Designing a nanobody against an acylphosphatase

The target was an acylphosphatase from Lachnospiraceae: MNKKIRRRFCFKGHVQGVGFRYKTYYLAQKYNVTGWVQNEFDGSVTSEVQGDEVSVDLILQALFNDRYIRIDDMETKALPLEENERGFAMRN

The starting nanobody, numbered sequentially like the target, was: QVQLVETGGGLVQPGGSLRLSCTASGFSVSEYDPTWYRQAPGKQRELVAVIFAYTGSTNYTDSVRGRFTISRDNTKNMVYLQMNSLKPEDTAVYYCNVGDVSSWGQGTQVTVSS

Modelled complex:
Amino acid sequence: MNKKIRRRFCFKGHVQGVGFRYKTYYLAQKYNVTGWVQNEFDGSVTSEVQGDEVSVDLILQALFNDRYIRIDDMETKALPLEENERGFAMRN
Amino acid sequence: QVQLVETGGGLVQPGGSLRLSCTASGFSVSEYDPTWYRQAPGKQRELVAVIFAYTGSTNYTDSVRGRFTISRDNTKNMVYLQMNSLKPEDTAVYYCNVGDVSSWGQGTQVTVSS
């Protein structure tokens, strides 16, 4: 039974300028996940992702396995579902 | 309310092994991505290993891949790090966490030296 969840992430490391937002957007389409991803001025990338729990984990695994992305720190926080959310946005 | 207690550190010779334990209270480790971090003197804290909560898959920083193994026991609310083939560069204070970087334990010192 796949439970729908929403998680907020803050990624630090070599995460900007390496295609992180585009890869996350692509993975969101592939796994039918909604939410957003955003570069921050301090060099981190933040994201909120919503979908079934396995799909969210698969996105994280793919980001961790990318050759050009290096995640040195990952803060996560569980969030309430956003019932009206559609699509996945690359924010700036 | 959230508490994390790391144990199992010590002094070990190169090539040796240690098993670290993390006891969590105030939350369930099964609802988060259990993670080990380490911090060497003069360096920033770095992620070492993670378990993805829902798939159970693991990932490691490149310098420890193949030598360290993260695992968990959800019934005991514990997380473990088995460290094999230890090297001097593994010397650090090791911390467990579940993604909430505002709640850290005291860590456990691992020293790899002859």

None of these binders was made or tested; all structures and effects on binding are predictions.

The first step, T55Y in the binder's CDR2, was predicted to be strongly unfavorable. The threonine had hydrogen-bonded to target D57 and Q61, whereas the tyrosine variant could not be placed reliably on the target. The ring may have been too large for the site, and the starting design remained the incumbent.

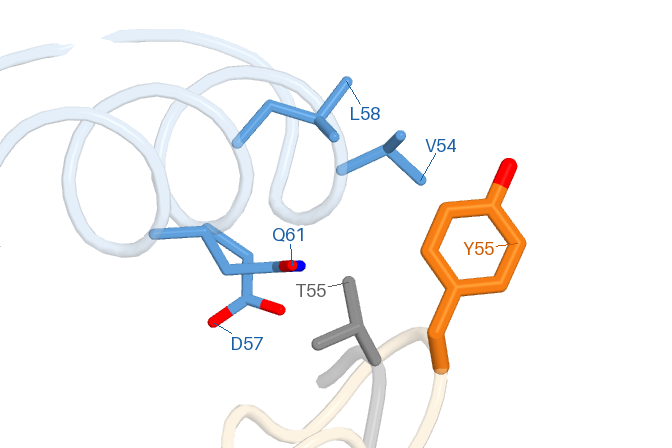
T55Y beside target V54, D57, L58 and Q61, with the old side chain gray, the new one orange and target residues blue. The close-ups each come from a single predicted structure, whose polar contacts are dashed; the text follows the consensus of the predictions, so the two can differ.

With F52R in CDR2 and G99A in CDR3 applied together, binding was expected to weaken sharply. Binder F52 had rested against target D57, L60, Q61 and F64, while G99 had made a backbone hydrogen bond with target T76. Again no dependable complex emerged. Burying a charge beside L60 and F64 could be costly, but the two mutations could not be judged separately, and both were dropped.

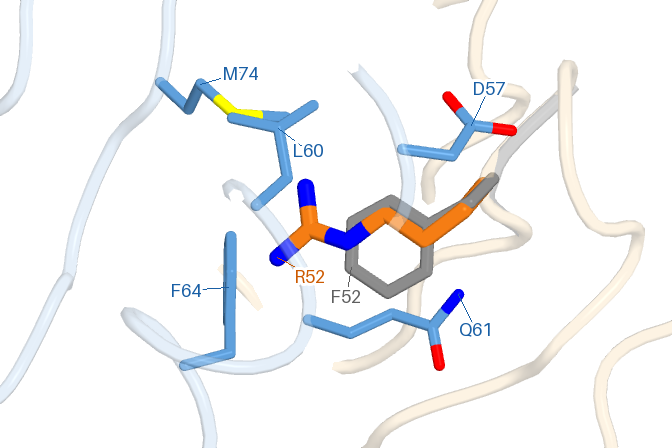
F52R laid onto the earlier design's pose, with target D57, L60, Q61, F64 and M74.

The V101G variant, altered in CDR3, was a better predicted binder than the incumbent and replaced it. Valine had leaned on target E75, which glycine only grazed. A nonpolar side chain may have been a poor neighbor for that carboxylate, so that removing it helped.

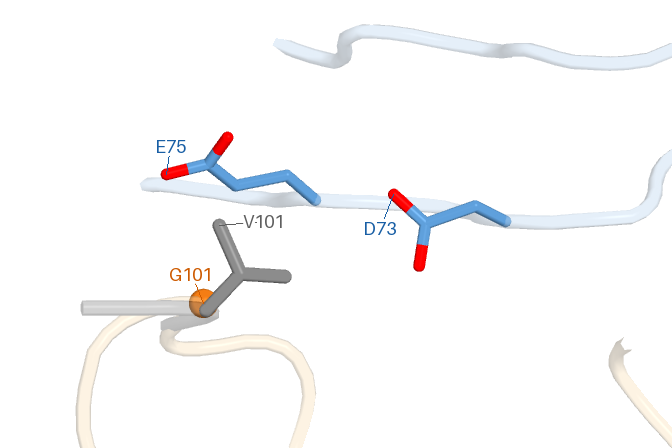
V101G near target D73 and E75.

Predicted binding strength for D33Y in CDR1 with A53L in CDR2 was far higher than the incumbent's. Binder D33 had formed a salt bridge with target R7, but had also sat near the like charge of target D57. Tyrosine hydrogen-bonded to D57 and lay against target R7, L60, M74 and T76. Binder L53 made a backbone hydrogen bond to target D57, which alanine had scarcely reached, and binder Y54 settled against R7, although binder T55 lost a hydrogen bond to D57. Replacing repulsion with broad contact plausibly helped, but neither mutation was tried alone. Both were carried forward.

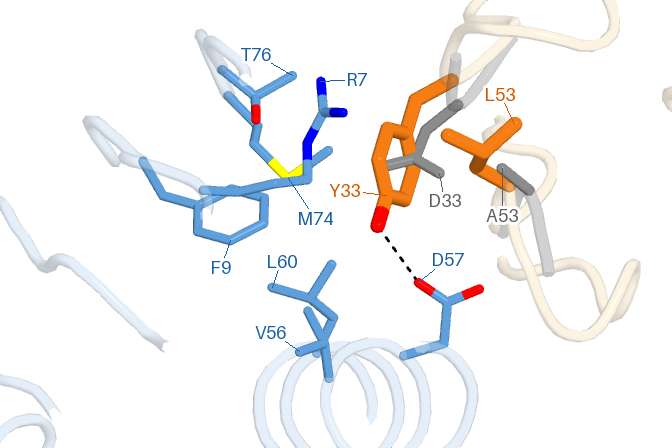
D33Y and A53L with target R7, F9, V56, D57, L60, M74 and T76.

For Y54R in CDR2, the takeaway was a steep predicted loss of binding. The tyrosine had spanned target I5, R7, E53 and D57 and hydrogen-bonded to R7. Arginine kept only the E53 contact and the backbone bond to D57, while binder Y33 lost its hold on D57. A positive charge near target R7 may have been unwelcome, and the incumbent stayed.

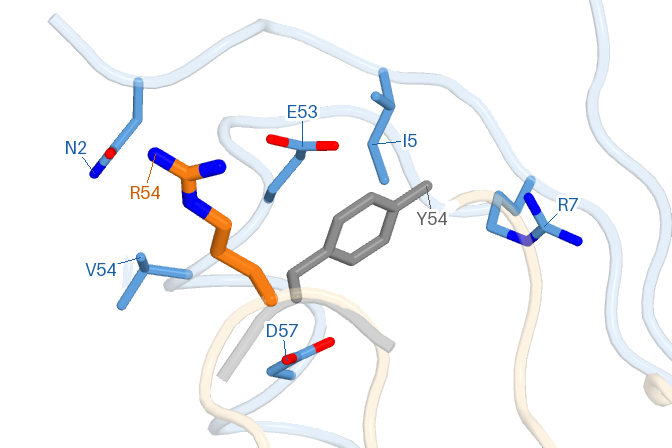
Y54R with target N2, I5, R7, E53, V54 and D57.

Set against the incumbent, D100G in CDR3 came out about equivalent in predicted binding and was not adopted. Aspartate and glycine alike only brushed target T76, suggesting that this side chain contributed little.

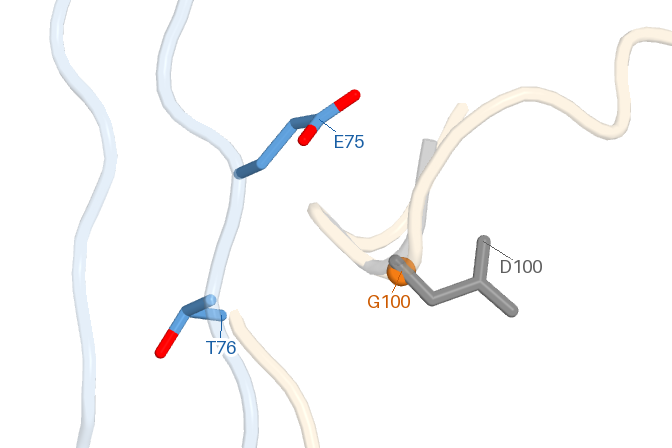
D100G near target E75 and T76.

T55I had essentially no predicted effect on binding and was not kept. Isoleucine retained the threonine's contacts with target V54 and D57, including the backbone hydrogen bond, and also reached target Q61, while binder Y54 eased away from target R7. The hydroxyl thus looked dispensable, with a compact, branched side chain fitting where tyrosine apparently had not.

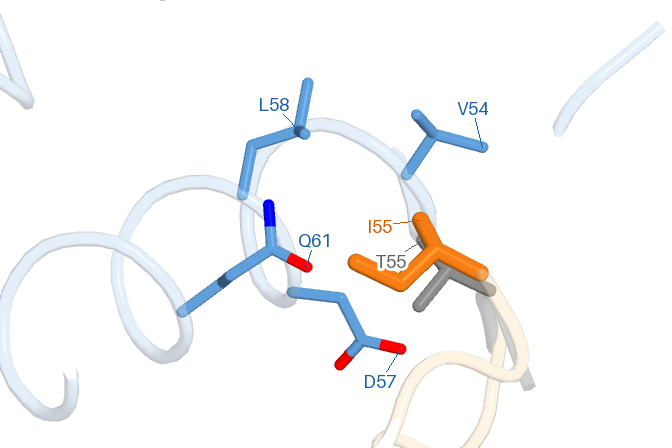
T55I with target V54, D57, L58 and Q61.

When Y54M was applied, the predicted hold on the target weakened greatly. Methionine touched target E53, V54 and D57 but gave up the ring's contacts with I5 and R7. Binder Y33 and T55 also lay less closely against the target. Since this side chain was neutral, charge alone could not account for the losses at position 54. The tyrosine stayed.

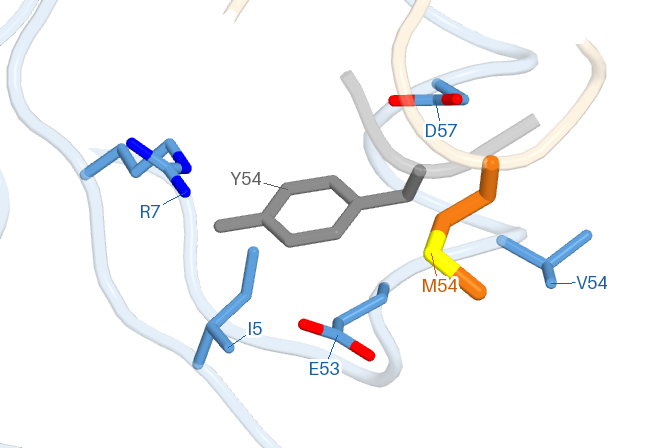
Y54M with target I5, R7, E53, V54 and D57.

The variant combining T55I and D100G was about as good a predicted binder as the incumbent. As before, isoleucine added contact with target Q61, binder Y54 drew back from target R7, and glycine hardly met target T76. The pairing revealed no hidden benefit and was set aside.

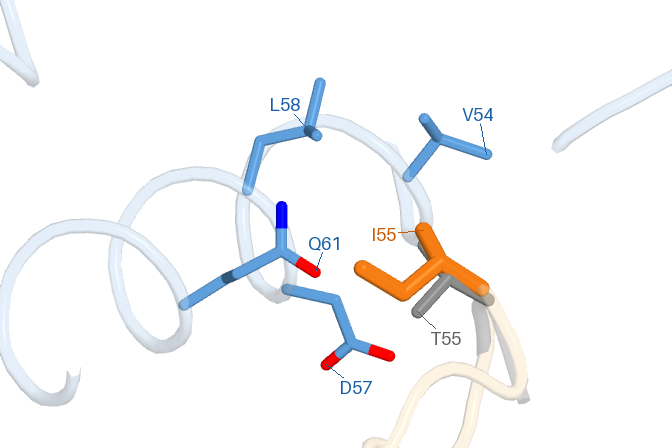
T55I in the double mutant, with target V54, D57, L58 and Q61.

Predicted binding strength for Y54G seemed level with the incumbent's. Glycine kept only the backbone hydrogen bond to target D57, and binder Y33 and L53 lost their bonds to that residue. However, binder T55 gained a hydrogen bond to D57, and binder T58 and N59 gained bonds to target Q61. Glycine perhaps let the loop resettle and compensate in a way that arginine and methionine could not. The incumbent was unchanged.

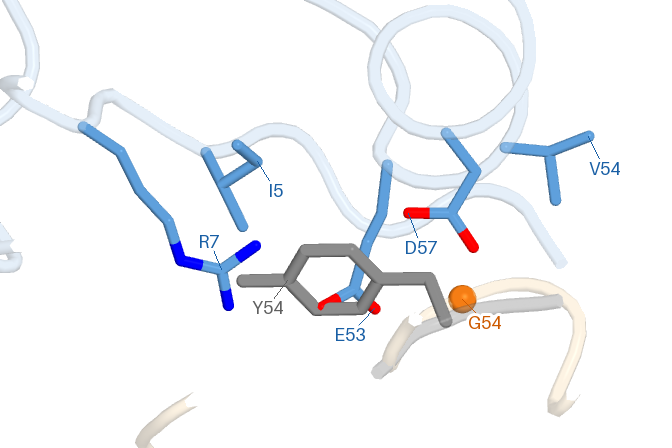
Y54G with target I5, R7, E53, V54 and D57.

The takeaway for F52M was that predicted binding held steady. Methionine covered the same target residues as phenylalanine: D57, L60, Q61 and F64. A flexible hydrophobic chain could apparently stand in for the ring, though with no gain to carry forward.

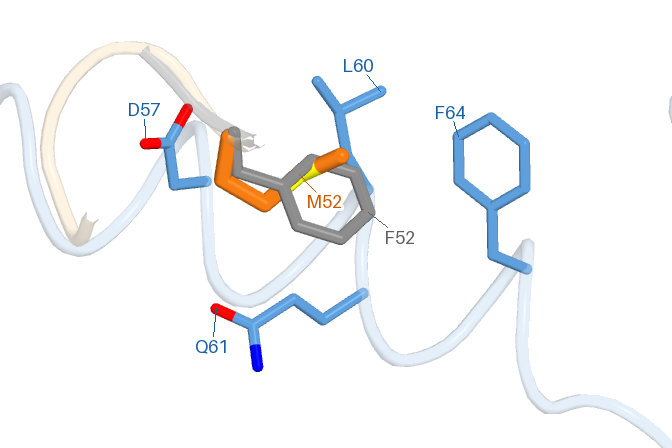
F52M with target D57, L60, Q61 and F64.

G99F with D100G was computed to be roughly equivalent to the incumbent. The backbone bond from binder position 99 to target T76 disappeared, but the new ring met target F64, D73 and M74, and binder G100 formed a backbone bond with M74. Meanwhile binder Y33 loosened from target R7 and D57, and framework Y37 from target D73. Gains and losses seemed to cancel, and the pair was not kept.

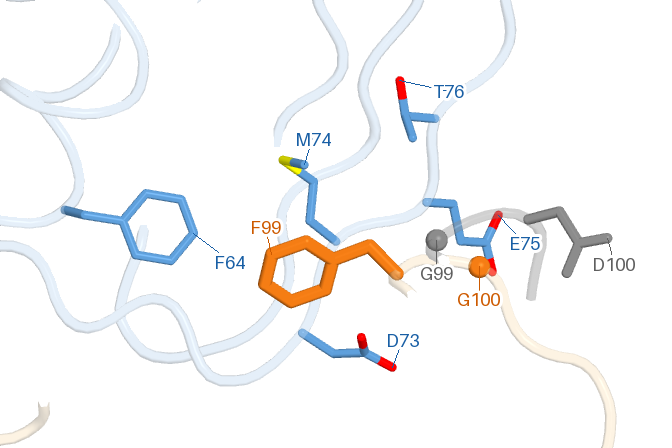
G99F and D100G with target F64, D73, M74, E75 and T76.

G101S made no appreciable difference to predicted binding, so glycine stayed. Serine added a hydrogen bond to target E75, but an exposed bond of this kind often only replaces one to water. A small polar residue thus seemed acceptable beside the carboxylate where valine had fared less well.

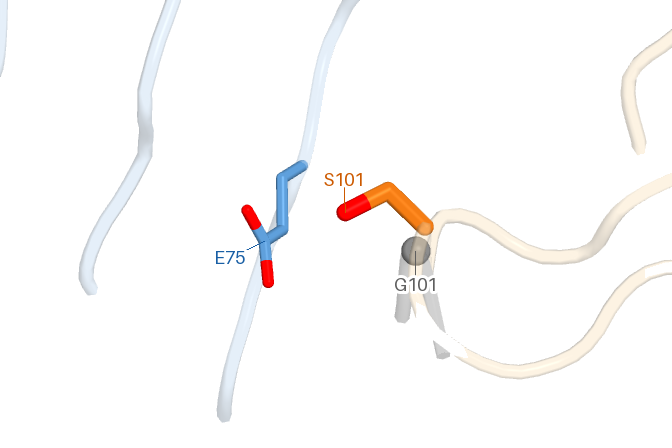
G101S beside target E75.

With E31D in CDR1 and G99F applied, binding was expected to weaken. Binder E31 had made no lasting contact, and aspartate merely skimmed target R7. This time F99 lay against target M74 and kept the backbone bond to T76, but binder L47 lost its side-chain contact with target D72, and binder V50 parted from target F64. The ring may have disturbed that patch, though its share of the loss was not isolated. Neither mutation was retained.

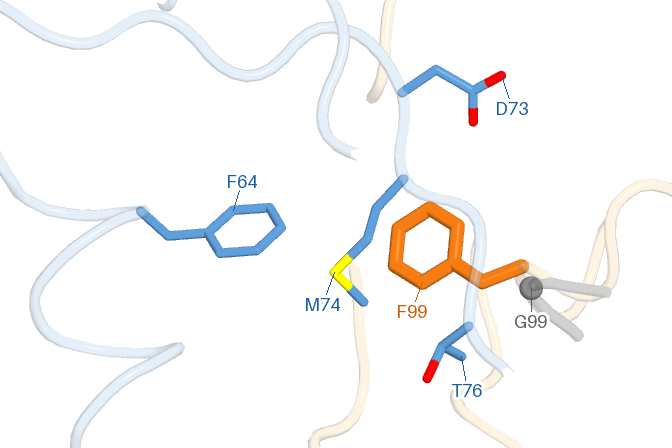
G99F with target F64, D73, M74 and T76.

The variant carrying F52N and T55Y was a much worse predicted binder than the incumbent and was discarded. Asparagine hydrogen-bonded to the backbone of target D57 but abandoned L60, Q61 and F64. Binder Y55 still touched target V54 and kept its backbone bond to D57, yet the nanobody shifted, and binder Y54 lost its contact with target I5 and its bond to R7. Either the lost hydrophobic cover or the added bulk could have been responsible.

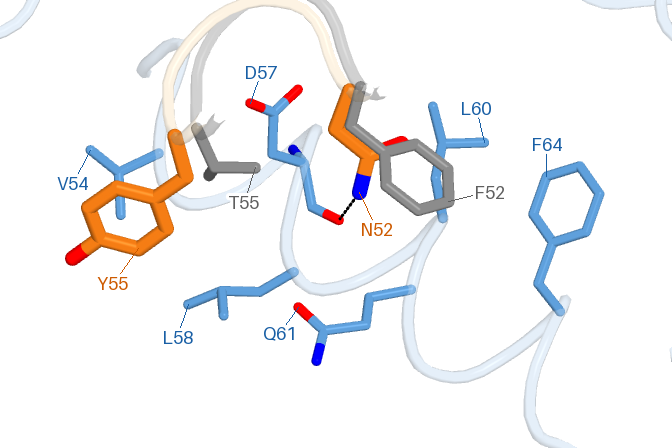
F52N and T55Y with target V54, D57, L58, L60, Q61 and F64.

Predicted binding strength for F52I with V98F in CDR3 was far below the incumbent's. Isoleucine reached the same target residues as F52, and binder position 98 remained at the fringe of target T76. The visible damage lay nearby, as binder Y33 loosened from target D57 and binder Y54 let go of target R7. These contacts did not reveal which mutation was responsible, and both were dropped.

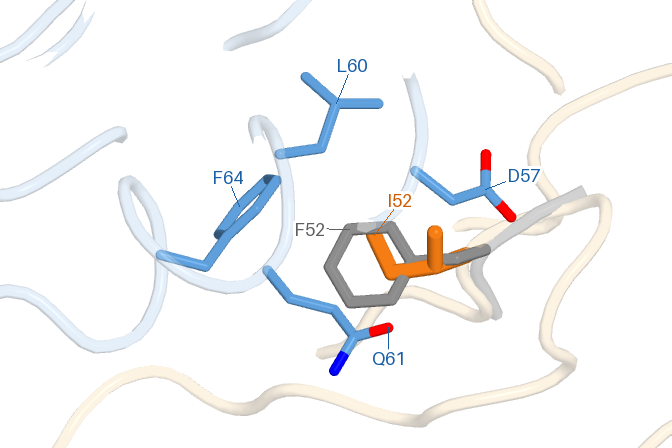
F52I in the double mutant, with target D57, L60, Q61 and F64.

For V50W in CDR2, the takeaway was that predicted binding deteriorated badly. Tryptophan kept valine's contact with target F64 and extended to M74. However, framework Y37 lost its hydrogen bond to the backbone of target M74, and framework L47 lost its side-chain contact with target D72. The large ring probably wedged the framework away from the target's strand, so valine stayed.

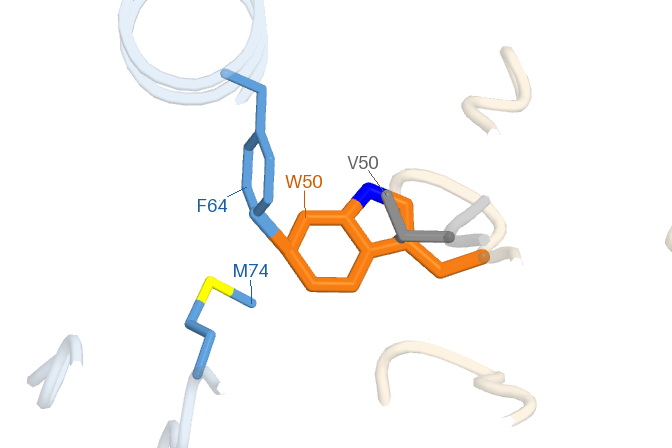
V50W with target F64 and M74.

F52I alone came out far worse than the incumbent in predicted binding and was not adopted. Here isoleucine missed target L60, while binder Y33 and L53 lost contacts with target D57, and binder Y54 loosened from target R7. This mutation was therefore enough for a large loss without V98F. Since methionine had been tolerated, shape seemed to matter as well as hydrophobicity: branching close to the backbone may have limited reach and unsettled the neighbors.

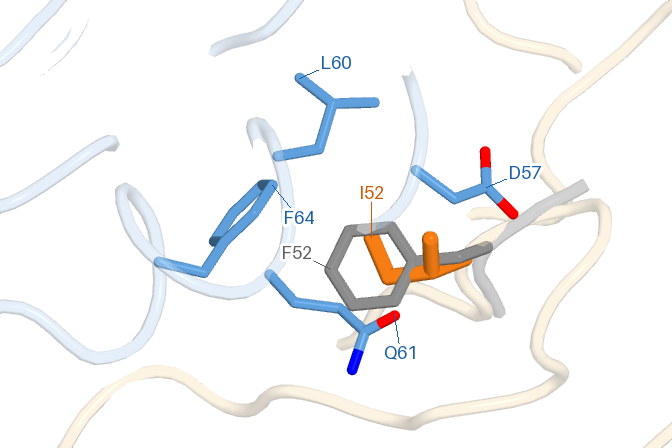
F52I with target D57, L60, Q61 and F64.

Y32G in CDR1 was predicted to be favorable and became the incumbent. Neither tyrosine nor glycine made lasting contact with the target, so direct contacts did not explain the gain. Glycine may have helped the loop position binder Y33 next door.

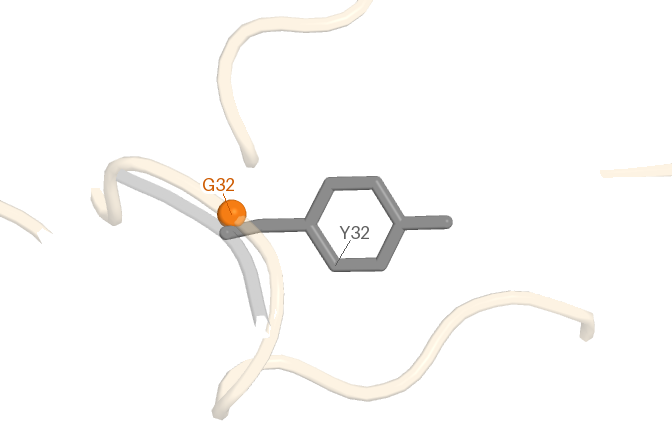
Y32G, with no target residue close enough to be drawn.

The best design overall carried Y32G, D33Y, A53L and V101G. It was predicted to bind far better than the starting nanobody, with a confidently modelled interface.

Its sequence was: QVQLVETGGGLVQPGGSLRLSCTASGFSVSEGYPTWYRQAPGKQRELVAVIFLYTGSTNYTDSVRGRFTISRDNTKNMVYLQMNSLKPEDTAVYYCNVGDGSSWGQGTQVTVSS

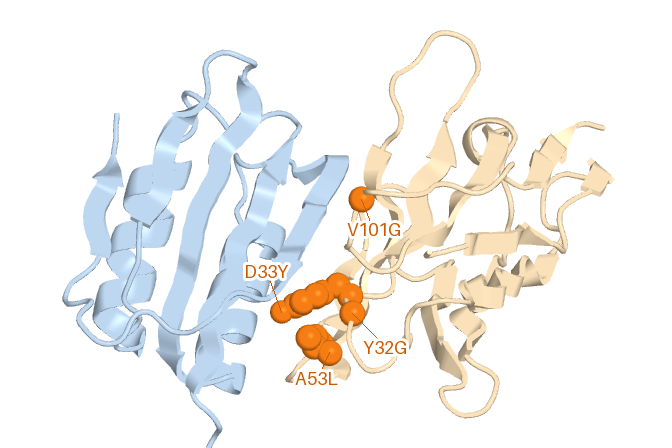
The final complex, with the target pale blue, the binder pale orange and the side chains that differ from the start as orange spheres.

The predictions favored a binder that covered the target's helical face from D57 to F64 together with the neighboring strands. Binder position 52 needed a long hydrophobic side chain, phenylalanine or methionine, against target L60 and F64. Tyrosine at binder 33, introduced with leucine at 53, bridged target R7, F9, L60, M74 and T76 and hydrogen-bonded to D57. That aspartate also accepted backbone hydrogen bonds from binder 53 to 55, with tyrosine or glycine suiting position 54 and threonine or isoleucine suiting 55. Binder S57 and N59 supplied polar partners for target Q61 and N65, while binder Y37, L47 and G99 held the target strand from D72 to T76, largely through bonds to its backbone.

Away from this core, the predictions favored glycine at binder 32 and glycine or serine at 101. They argued against tryptophan at binder 50, isoleucine at 52, arginine or methionine at 54 and tyrosine at 55, and, less certainly, against charged or polar residues at 52. An added contact was worth little in these models when it cost the neighboring residues theirs.